# A minibinder interface on 2,3,4,5-tetrahydropyridine-2,6-dicarboxylate N-acetyltransferase

## The starting design

The starting design was a helical minibinder of 67 residues, modelled against bacterial 2,3,4,5-tetrahydropyridine-2,6-dicarboxylate N-acetyltransferase. All structures and binding effects described here were computed rather than measured.

Target sequence: MKAKLDKTNPKGVHIGAGTYIAFGSVILTHDMCRAIHKDVKIGENCFIGGNSIIMPGVTLGDSCIVAAGAVVTKDVSSGTIVAGNPAVVIRENIKTKALGILINE

Starting binder sequence: SSARVRALINMLMKKYGEEYIPVYDAILGMGSYEEAYEEIRRMAEMAGDERVREMAEEARRYVYENQ

Predicted complex (target, then binder):
Amino acid sequence: MKAKLDKTNPKGVHIGAGTYIAFGSVILTHDMCRAIHKDVKIGENCFIGGNSIIMPGVTLGDSCIVAAGAVVTKDVSSGTIVAGNPAVVIRENIKTKALGILINE
Amino acid sequence: SSARVRALINMLMKKYGEEYIPVYDAILGMGSYEEAYEEIRRMAEMAGDERVREMAEEARRYVYENQ
Repeated sequence: MKAKLDKTNPKGVHIGAGTYIAFGSVILTHDMCRAIHKDVKIGENCFIGGNSIIMPGVTLGDSCIVAAGAVVTKDVSSGTIVAGNPAVVIRENIKTKALGILINE
Repeated sequence: SSARVRALINMLMKKYGEEYIPVYDAILGMGSYEEAYEEIRRMAEMAGDERVREMAEEARRYVYENQ
């Protein structure tokens, strides 16, 4: 069974074309601590790594890579790779095609 | 086991390089060759990328030859 978006508010998740969400990743749209719903927006040609977590209200730009197991708590600019918990930038200014596959230029 | 999947990843990484890290990352946690192959095949279908299609075919052969 491929990865499924496991979320409490499916209308609050917006995913751009070409983005791949790997098995076990979780996209959250409900902030239980604040009892509010916050949309998550993910751009085009991103890769969301296995068993990662995207926190409510996060915006990822285009061509982002979220490493496996990362916990994304803040917005991620286009062309950026993030990793860790909490996720931090490990590379910038990347270009990708579908699935977040890197384009070397 | 995960050792077999890591061996598959190593073989693919040697041939296709770092550009395809999303493919390697997607299959890293899988428990069997068959699961890894199916994931690569699914990714190939989504992307329409000839290199990922080749990776799926090589993964299938690797699975068959190492059973």

The binder lay mainly against target loops. Just before its second helix, E19 formed a backbone-to-backbone hydrogen bond with target L102, and binder Y20 rested on target I101. Within that helix, P22, D25 and A26 gathered around target F47. The third helix presented E39, M43 and M46 to target Y20, and in the following loop A47 touched target L99 while D49 formed a salt bridge with target K97.

Each mutant was made from the current lead, the best design up to that point, and compared with it. Changes always refer to binder residues.

## The second helix and its flanking contacts

The P22→H + R42→W + D49→Q mutant showed much poorer predicted binding. P22 had fitted against target F47, L99, G100 and I101, whereas R42 had only grazed target K2 and Y20. The mutant could not be placed reliably, so its contacts were unknown. Histidine may have crowded the proline site, and neutral glutamine could not preserve the salt bridge to target K97, but the three effects were not separated.

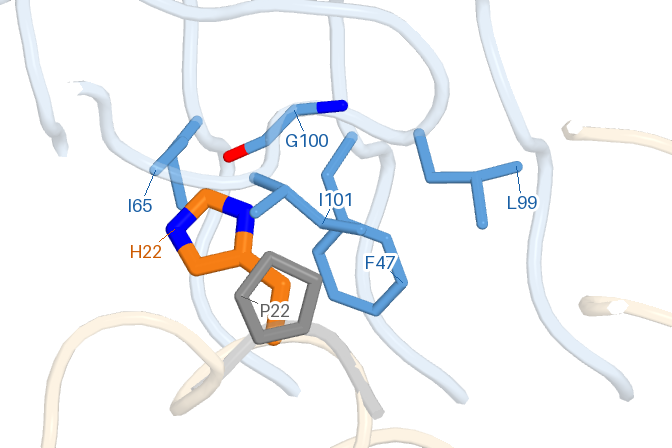
P22→H, overlaid on the earlier design's pose near target F47, I65 and L99–I101, with the old side chain gray, the new one orange and target residues blue. Throughout, dashed lines are the polar contacts of just the one model drawn; some don't hold up in repeat predictions, and the text doesn't count them.

For V5→I, binding was expected to stay about the same. Neither valine nor the slightly larger isoleucine made a persistent target contact from this position in the first helix, which probably explained the indifference. V5 was retained.

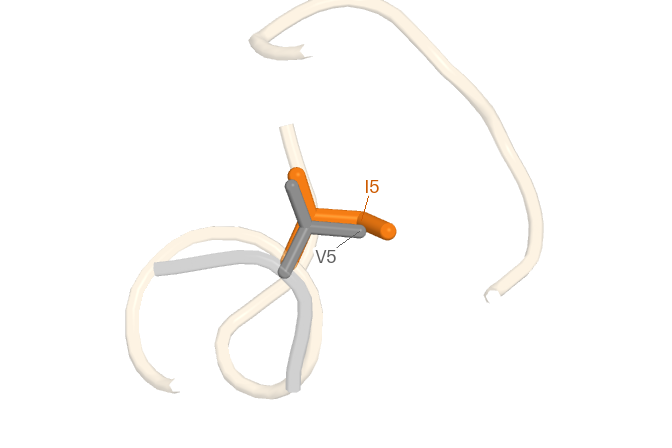
V5→I, with no target residue near enough to be drawn.

Relative to the current lead, E19→L + D25→Y + A26→Q greatly weakened the modelled association. E19 had hydrogen-bonded to target N104, D25 had hydrogen-bonded to the backbone of target A68, and both D25 and A26 had lain against target F47. No dependable binding geometry emerged. Leucine has no side-chain hydrogen-bonding group, and two enlarged residues beside target F47 may have held the helix away from the surface.

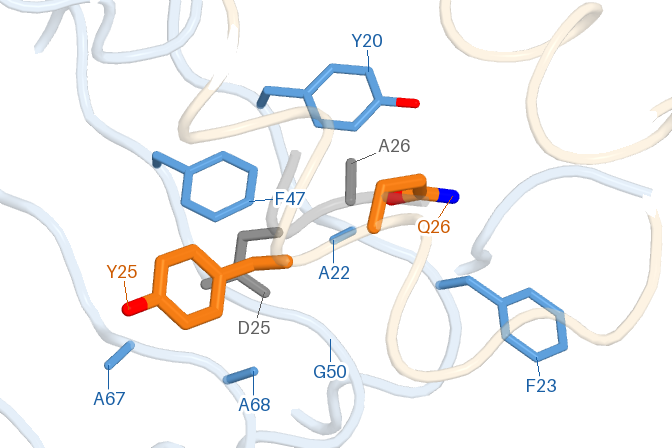
D25→Y + A26→Q, overlaid on the earlier design's pose near target F23, F47, A67 and A68.

For E19→R + P22→N + D25→Q, predicted affinity was lower than that of the current lead. The original residues had engaged target L102, the L99–I101 stretch and A68, respectively, and the placement of their replacements was uncertain. Asparagine might have fitted poorly where the compact proline ring had been, although either accompanying change could have contributed.

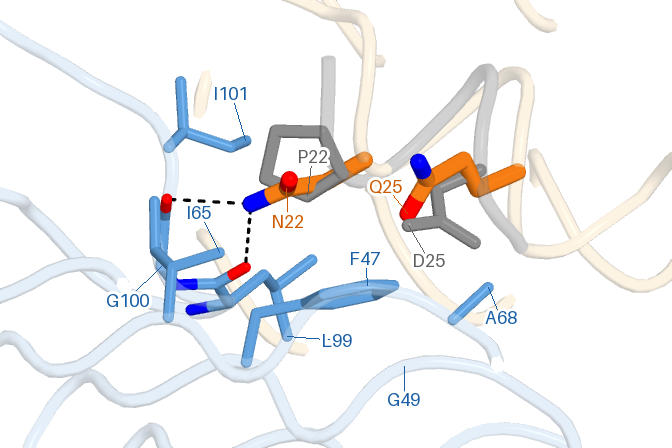
P22→N + D25→Q beside target F47, I65, A68 and L99–I101.

Introducing Y20→I + E39→M was predicted to lower binding sharply. Binder Y20 had covered target I101, and binder E39 had hydrogen-bonded to the target's own Y20. The mutant adopted no well-defined position. Loss of the broad aromatic surface, loss of the carboxylate, or both could have been responsible.

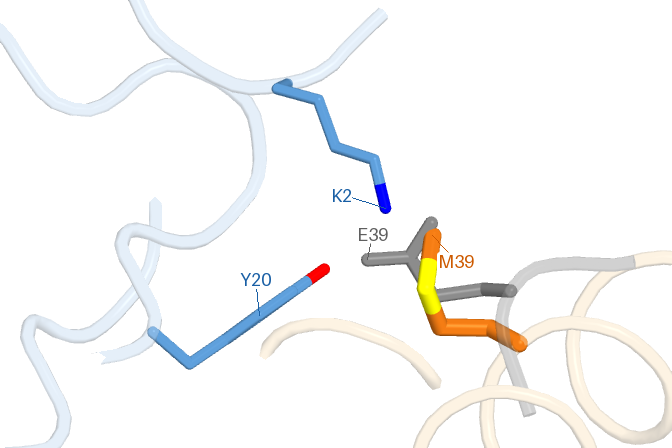
E39→M beside target K2 and Y20.

The P22→L mutant showed far poorer computed binding. Proline's close fit against target F47 and L99–I101 gave way to a complex that could not be modelled with confidence. This single change established that position 22 was sensitive in its own right. Since leucine is also nonpolar, its size and shape were likelier causes than its polarity.

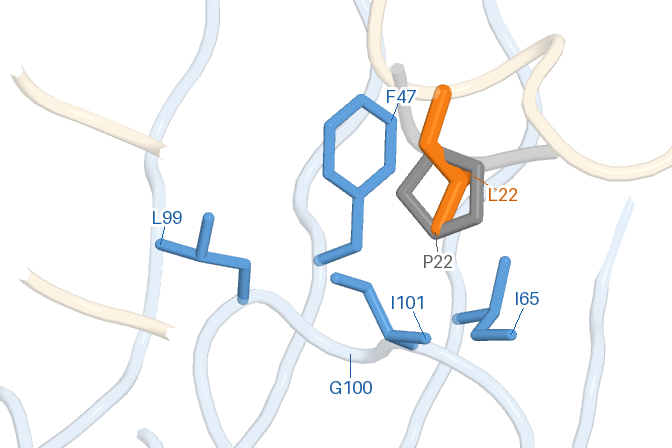
P22→L among target F47, I65 and L99–I101.

For E19→R + P22→N + R42→N, binding was expected to fall steeply. E19 had lain along target L102 and N104, P22 had sat against target F47, and R42 had been marginal to the interface. No new contacts could be assigned reliably. The two changes shared with the earlier asparagine mutant suggested a problem at position 19 or 22, without excluding position 42.

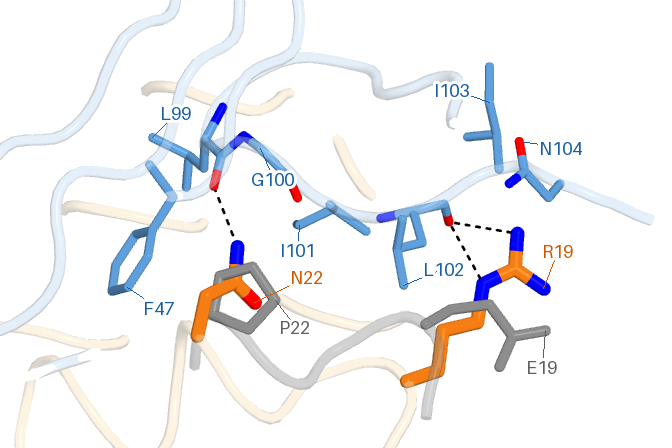
E19→R + P22→N beside target F47 and L99–N104.

Compared with the current lead, P22→S strengthened the predicted association, and this mutant became the lead. Serine kept the contact with target F47 and exchanged proline's packing along target L99–I101 for a hydrogen bond to the L99 backbone. Its hydroxyl apparently satisfied a main-chain polar group while taking up little room. The third helix also gained packing, with binder E39 against target Y20 and binder M43 against target F47.

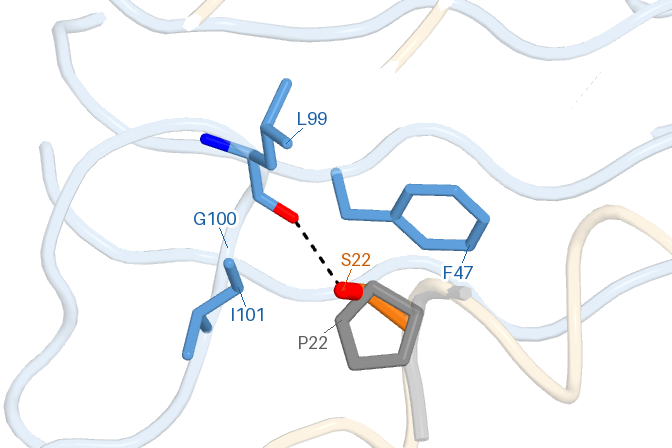
P22→S beside target F47, L99, G100 and I101.

With S22→M + M46→T, computed affinity was much lower. S22 had bonded to the backbone of target L99, and M46 had rested on target Y20, but the mutant had no trustworthy placement. Methionine at position 22 added length and removed the hydroxyl, while threonine at position 46 may have been too short to reach the target's ring.

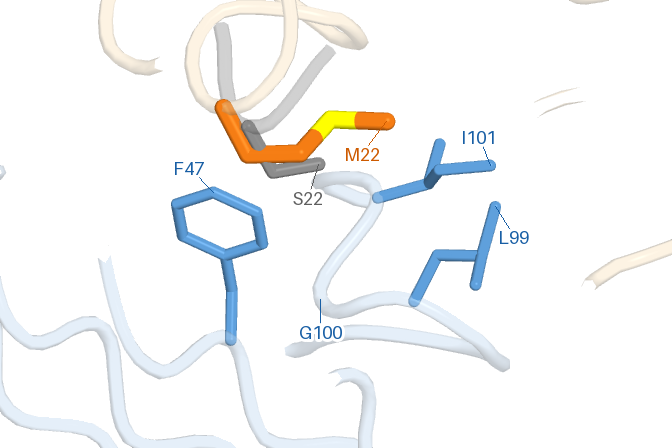
S22→M beside target F47 and L99–I101.

Introducing S22→Y + D25→M + M30→V was expected to reduce binding severely. S22 and D25 had hydrogen-bonded to the target backbone at L99 and A68, whereas M30 had only brushed target F23. The new interface remained unresolved. Replacing both short polar residues beside target F47 with larger ones plausibly combined crowding with the loss of those bonds.

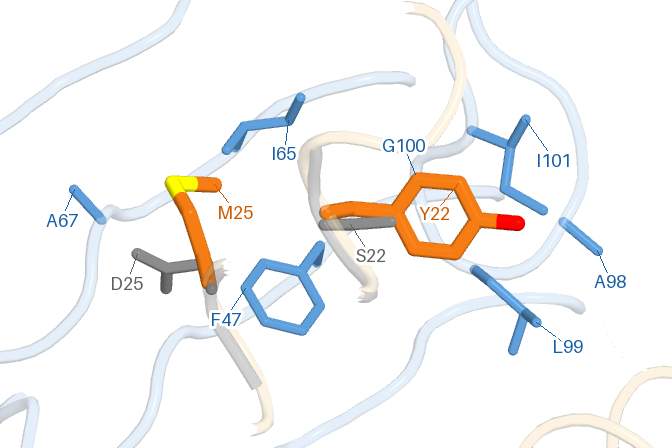
S22→Y + D25→M, overlaid on the earlier design's pose near target F47, I65, A67 and A98–I101.

## Contacts with target Y20 and L102

The E39→F mutant showed much poorer predicted binding. Glutamate had both packed against target Y20 and hydrogen-bonded to it, and with phenylalanine no convincing bound arrangement was found. An aromatic ring might seem a natural partner for tyrosine, but this site appeared to need a flexible hydrogen-bond acceptor. That reading also fitted the earlier mutant containing E39→M.

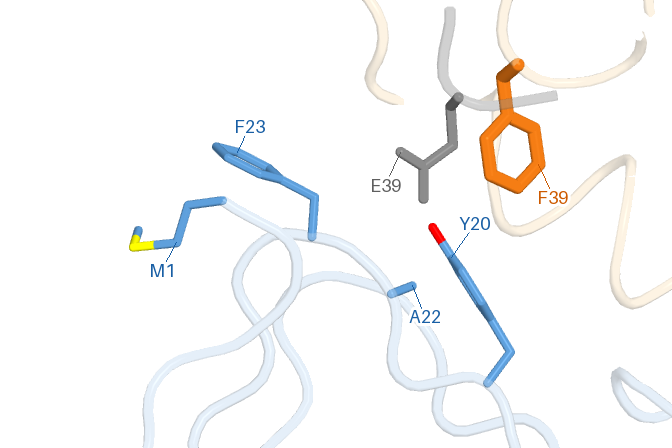
E39→F beside target M1, Y20, A22 and F23.

For E19→R, binding was expected to fall. Arginine preserved both the backbone hydrogen bond and the packing with target L102, so the local contacts did not explain the result. Farther away, binder E39 lost its packing against target Y20, as did binder M43 against target F47. Both contacts had arrived with S22, suggesting that the charge reversal subtly altered how the binder was seated.

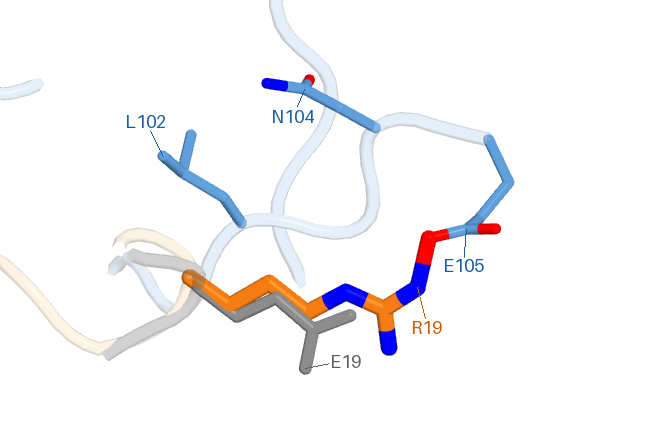
E19→R beside target L102, N104 and E105.

## The surface around target F47 and A68

Relative to the current lead, V5→I + E19→R + D25→Q left the modelled association essentially unaltered, and the changes were not kept. I5 remained away from the target, and R19 held target L102 while also touching target I101. Q25 retained the contact with target F47 and the bond to the A68 backbone, but its packing moved from target A68 to A67. Binder M30 now lay against target F23, and binder E39 bonded to the F23 backbone. These additions may have offset the cost that R19 carried alone.

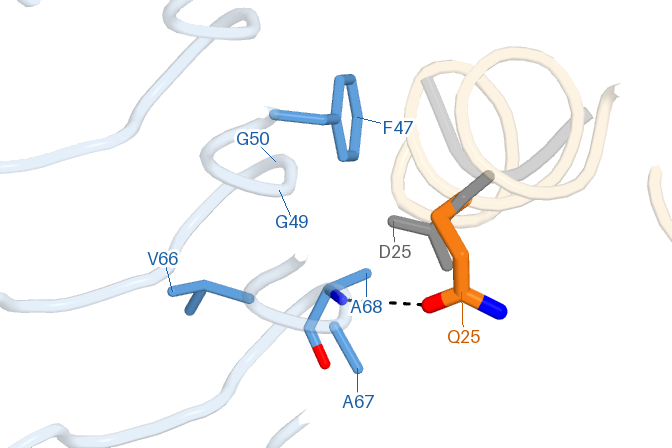
D25→Q in the triple mutant, beside target F47, G49, G50 and V66–A68.

For D25→Q alone, predicted affinity was similar to that of the current lead, which stayed in place. Glutamine again touched target F47 and A67 and bonded to the A68 backbone, and binder M30 again met target F23. Position 25 therefore seemed not to require a negative charge, since a neutral amide made the same backbone contact with no evident benefit or cost.

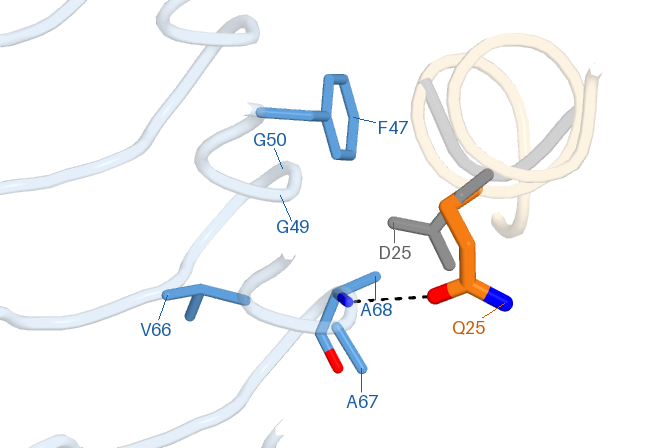
D25→Q beside target F47, G49, G50 and V66–A68.

Introducing I21→F + D25→Q + M30→A was predicted to raise binding, and all three changes joined S22 in the lead. I21 had scarcely reached target I65 and L102, whereas F21 lay against the target's strand residues I65 and I81. Q25 behaved as before, and A30 gave up methionine's slight contact with target F23. Binder S22 gained packing with target G100, binder L28 met target A68, and the backbone of binder G29 bonded to target N51, although the salt bridge to target K97 was lost. Because Q25 had been neutral alone, better coverage of the nonpolar patch by F21 was an attractive explanation, but a role for A30 or for the combination remained possible.

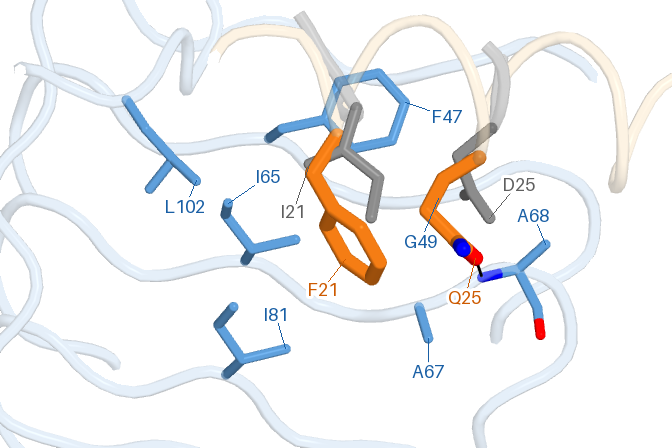
I21→F + D25→Q beside target F47, I65, A67, A68, I81 and L102.

The S22→I + L28→W mutant showed far poorer computed binding. Isoleucine touched target F47, I65, G100 and I101 but lacked serine's bond to the L99 backbone. Tryptophan lost leucine's contact with target A68 and found no stable substitute. The salt bridge to target K97 returned, yet binder G29, E39 and M43 lost contacts with target N51, A22 and F47, respectively. Added bulk may have displaced the binder, so that wider packing at position 22 came at the expense of the overall fit.

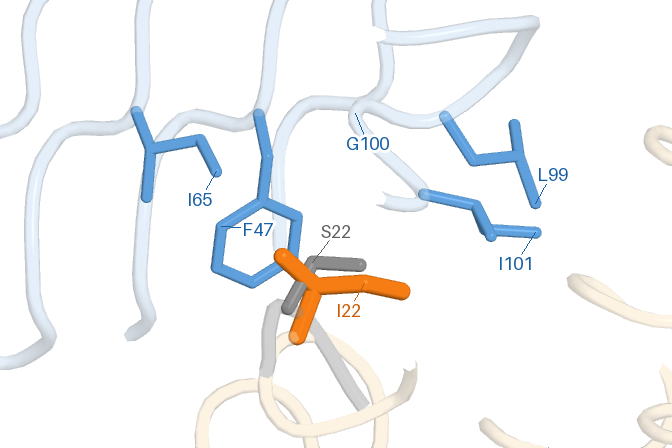
S22→I among target F47, I65 and L99–I101.

For G29→Y + R42→I, binding was expected to rise, and both changes were carried forward. Y29 replaced glycine's backbone hydrogen bond to target N51 with packing against target N51 and A68. R42 had rested on target Y20 with its positive charge close to target K2, whereas I42 lay against target F23. The gain could have come from the added tyrosine surface, from exchanging charge repulsion for a nonpolar contact, or from both. Binder Q25 also gained packing with target A68, and binder D49 regained target K97, while binder F21 and S22 drew away from target I81 and G100, respectively.

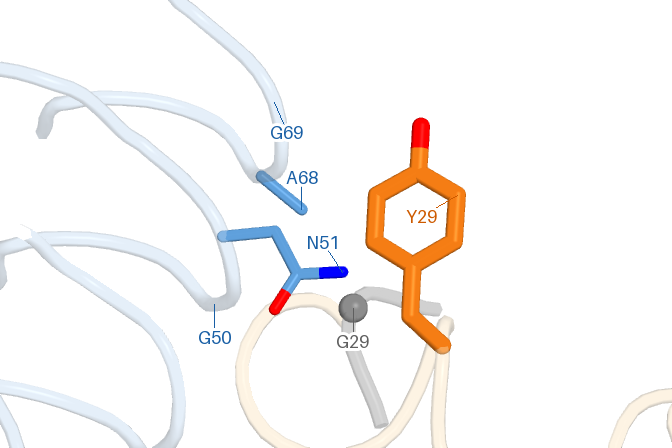
G29→Y beside target G50, N51, A68 and G69.

With S22→F + I42→W, predicted affinity was far below that of the current lead. Serine's bond to target L99 and isoleucine's contact with target F23 gave way to an interface that could not be defined reliably. Phenylalanine was probably too large for position 22, in keeping with the other bulky replacements, although tryptophan may also have fitted poorly.

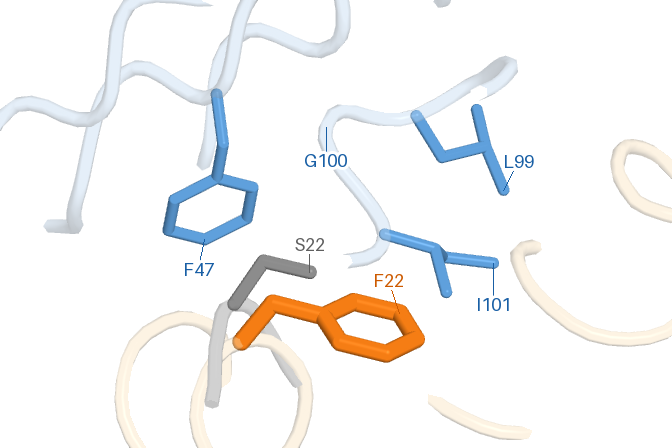
S22→F beside target F47 and L99–I101.

Y20→V + S22→Y also gave a much lower computed affinity. Binder Y20 had rested on target I101, next to the site where S22 met target F47 and L99, and the mutant's placement was uncertain. A shorter residue at position 20 and a much larger one at position 22 plausibly spoiled the fit to the same target segment in opposite ways. Tyrosine has a hydroxyl, but probably held it too far out to stand in for serine's.

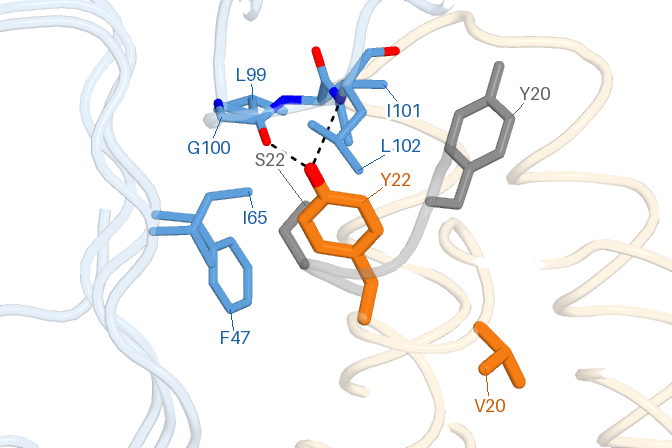
Y20→V + S22→Y beside target F47, I65 and L99–L102.

## The complete interface

The best design overall carried I21→F + P22→S + D25→Q + G29→Y + M30→A + R42→I. Its predicted binding was far better than that of the starting design, and its interface was modelled with confidence. That interface also included a salt bridge from binder E18 to target R91, and packing of binder E38 and E39 against target F23.

Final binder sequence: SSARVRALINMLMKKYGEEYFSVYQAILYAGSYEEAYEEIRIMAEMAGDERVREMAEEARRYVYENQ

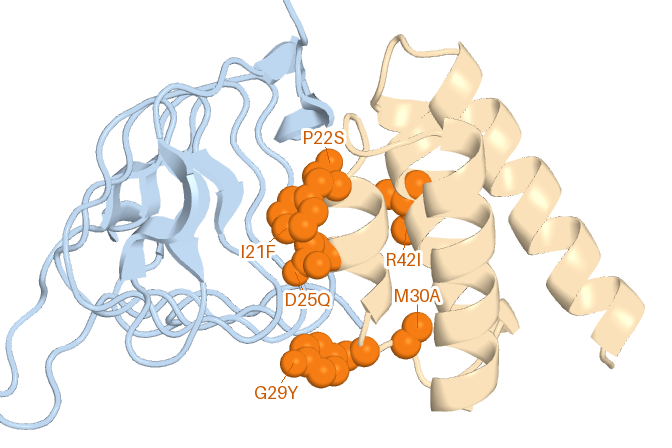
The whole final complex, with the target pale blue, the binder pale orange and side chains that differ from the start as orange spheres.

The predictions favored a binder whose second helix sat closely against target F47, with polar side chains reaching the target backbone. Serine was the preferred residue at position 22, where it bonded to target L99, and either aspartate or glutamine served at position 25, bonding to target A68. Around this center, the best design placed aromatic or nonpolar residues: Y20 on target I101, F21 on target I65, A26 on target F47, L28 and Y29 on target A68, I42 on target F23, and M43 and M46 across target Y20 and L99. Support for these came from contacts and combined changes, so their individual contributions remained uncertain. Glutamate was favored at position 39, hydrogen-bonded to target Y20, and at position 19, beside target L102.

The clearest feature to avoid was bulk at binder position 22, as every mutant with a residue larger than proline there had poorer predicted binding. The predictions also disfavored a nonpolar residue at position 39 and, as a lone change, arginine at position 19. Added hydrophobic surface accompanied predicted gains when it lay around the edges of the site and left the compact, hydrogen-bonded center intact.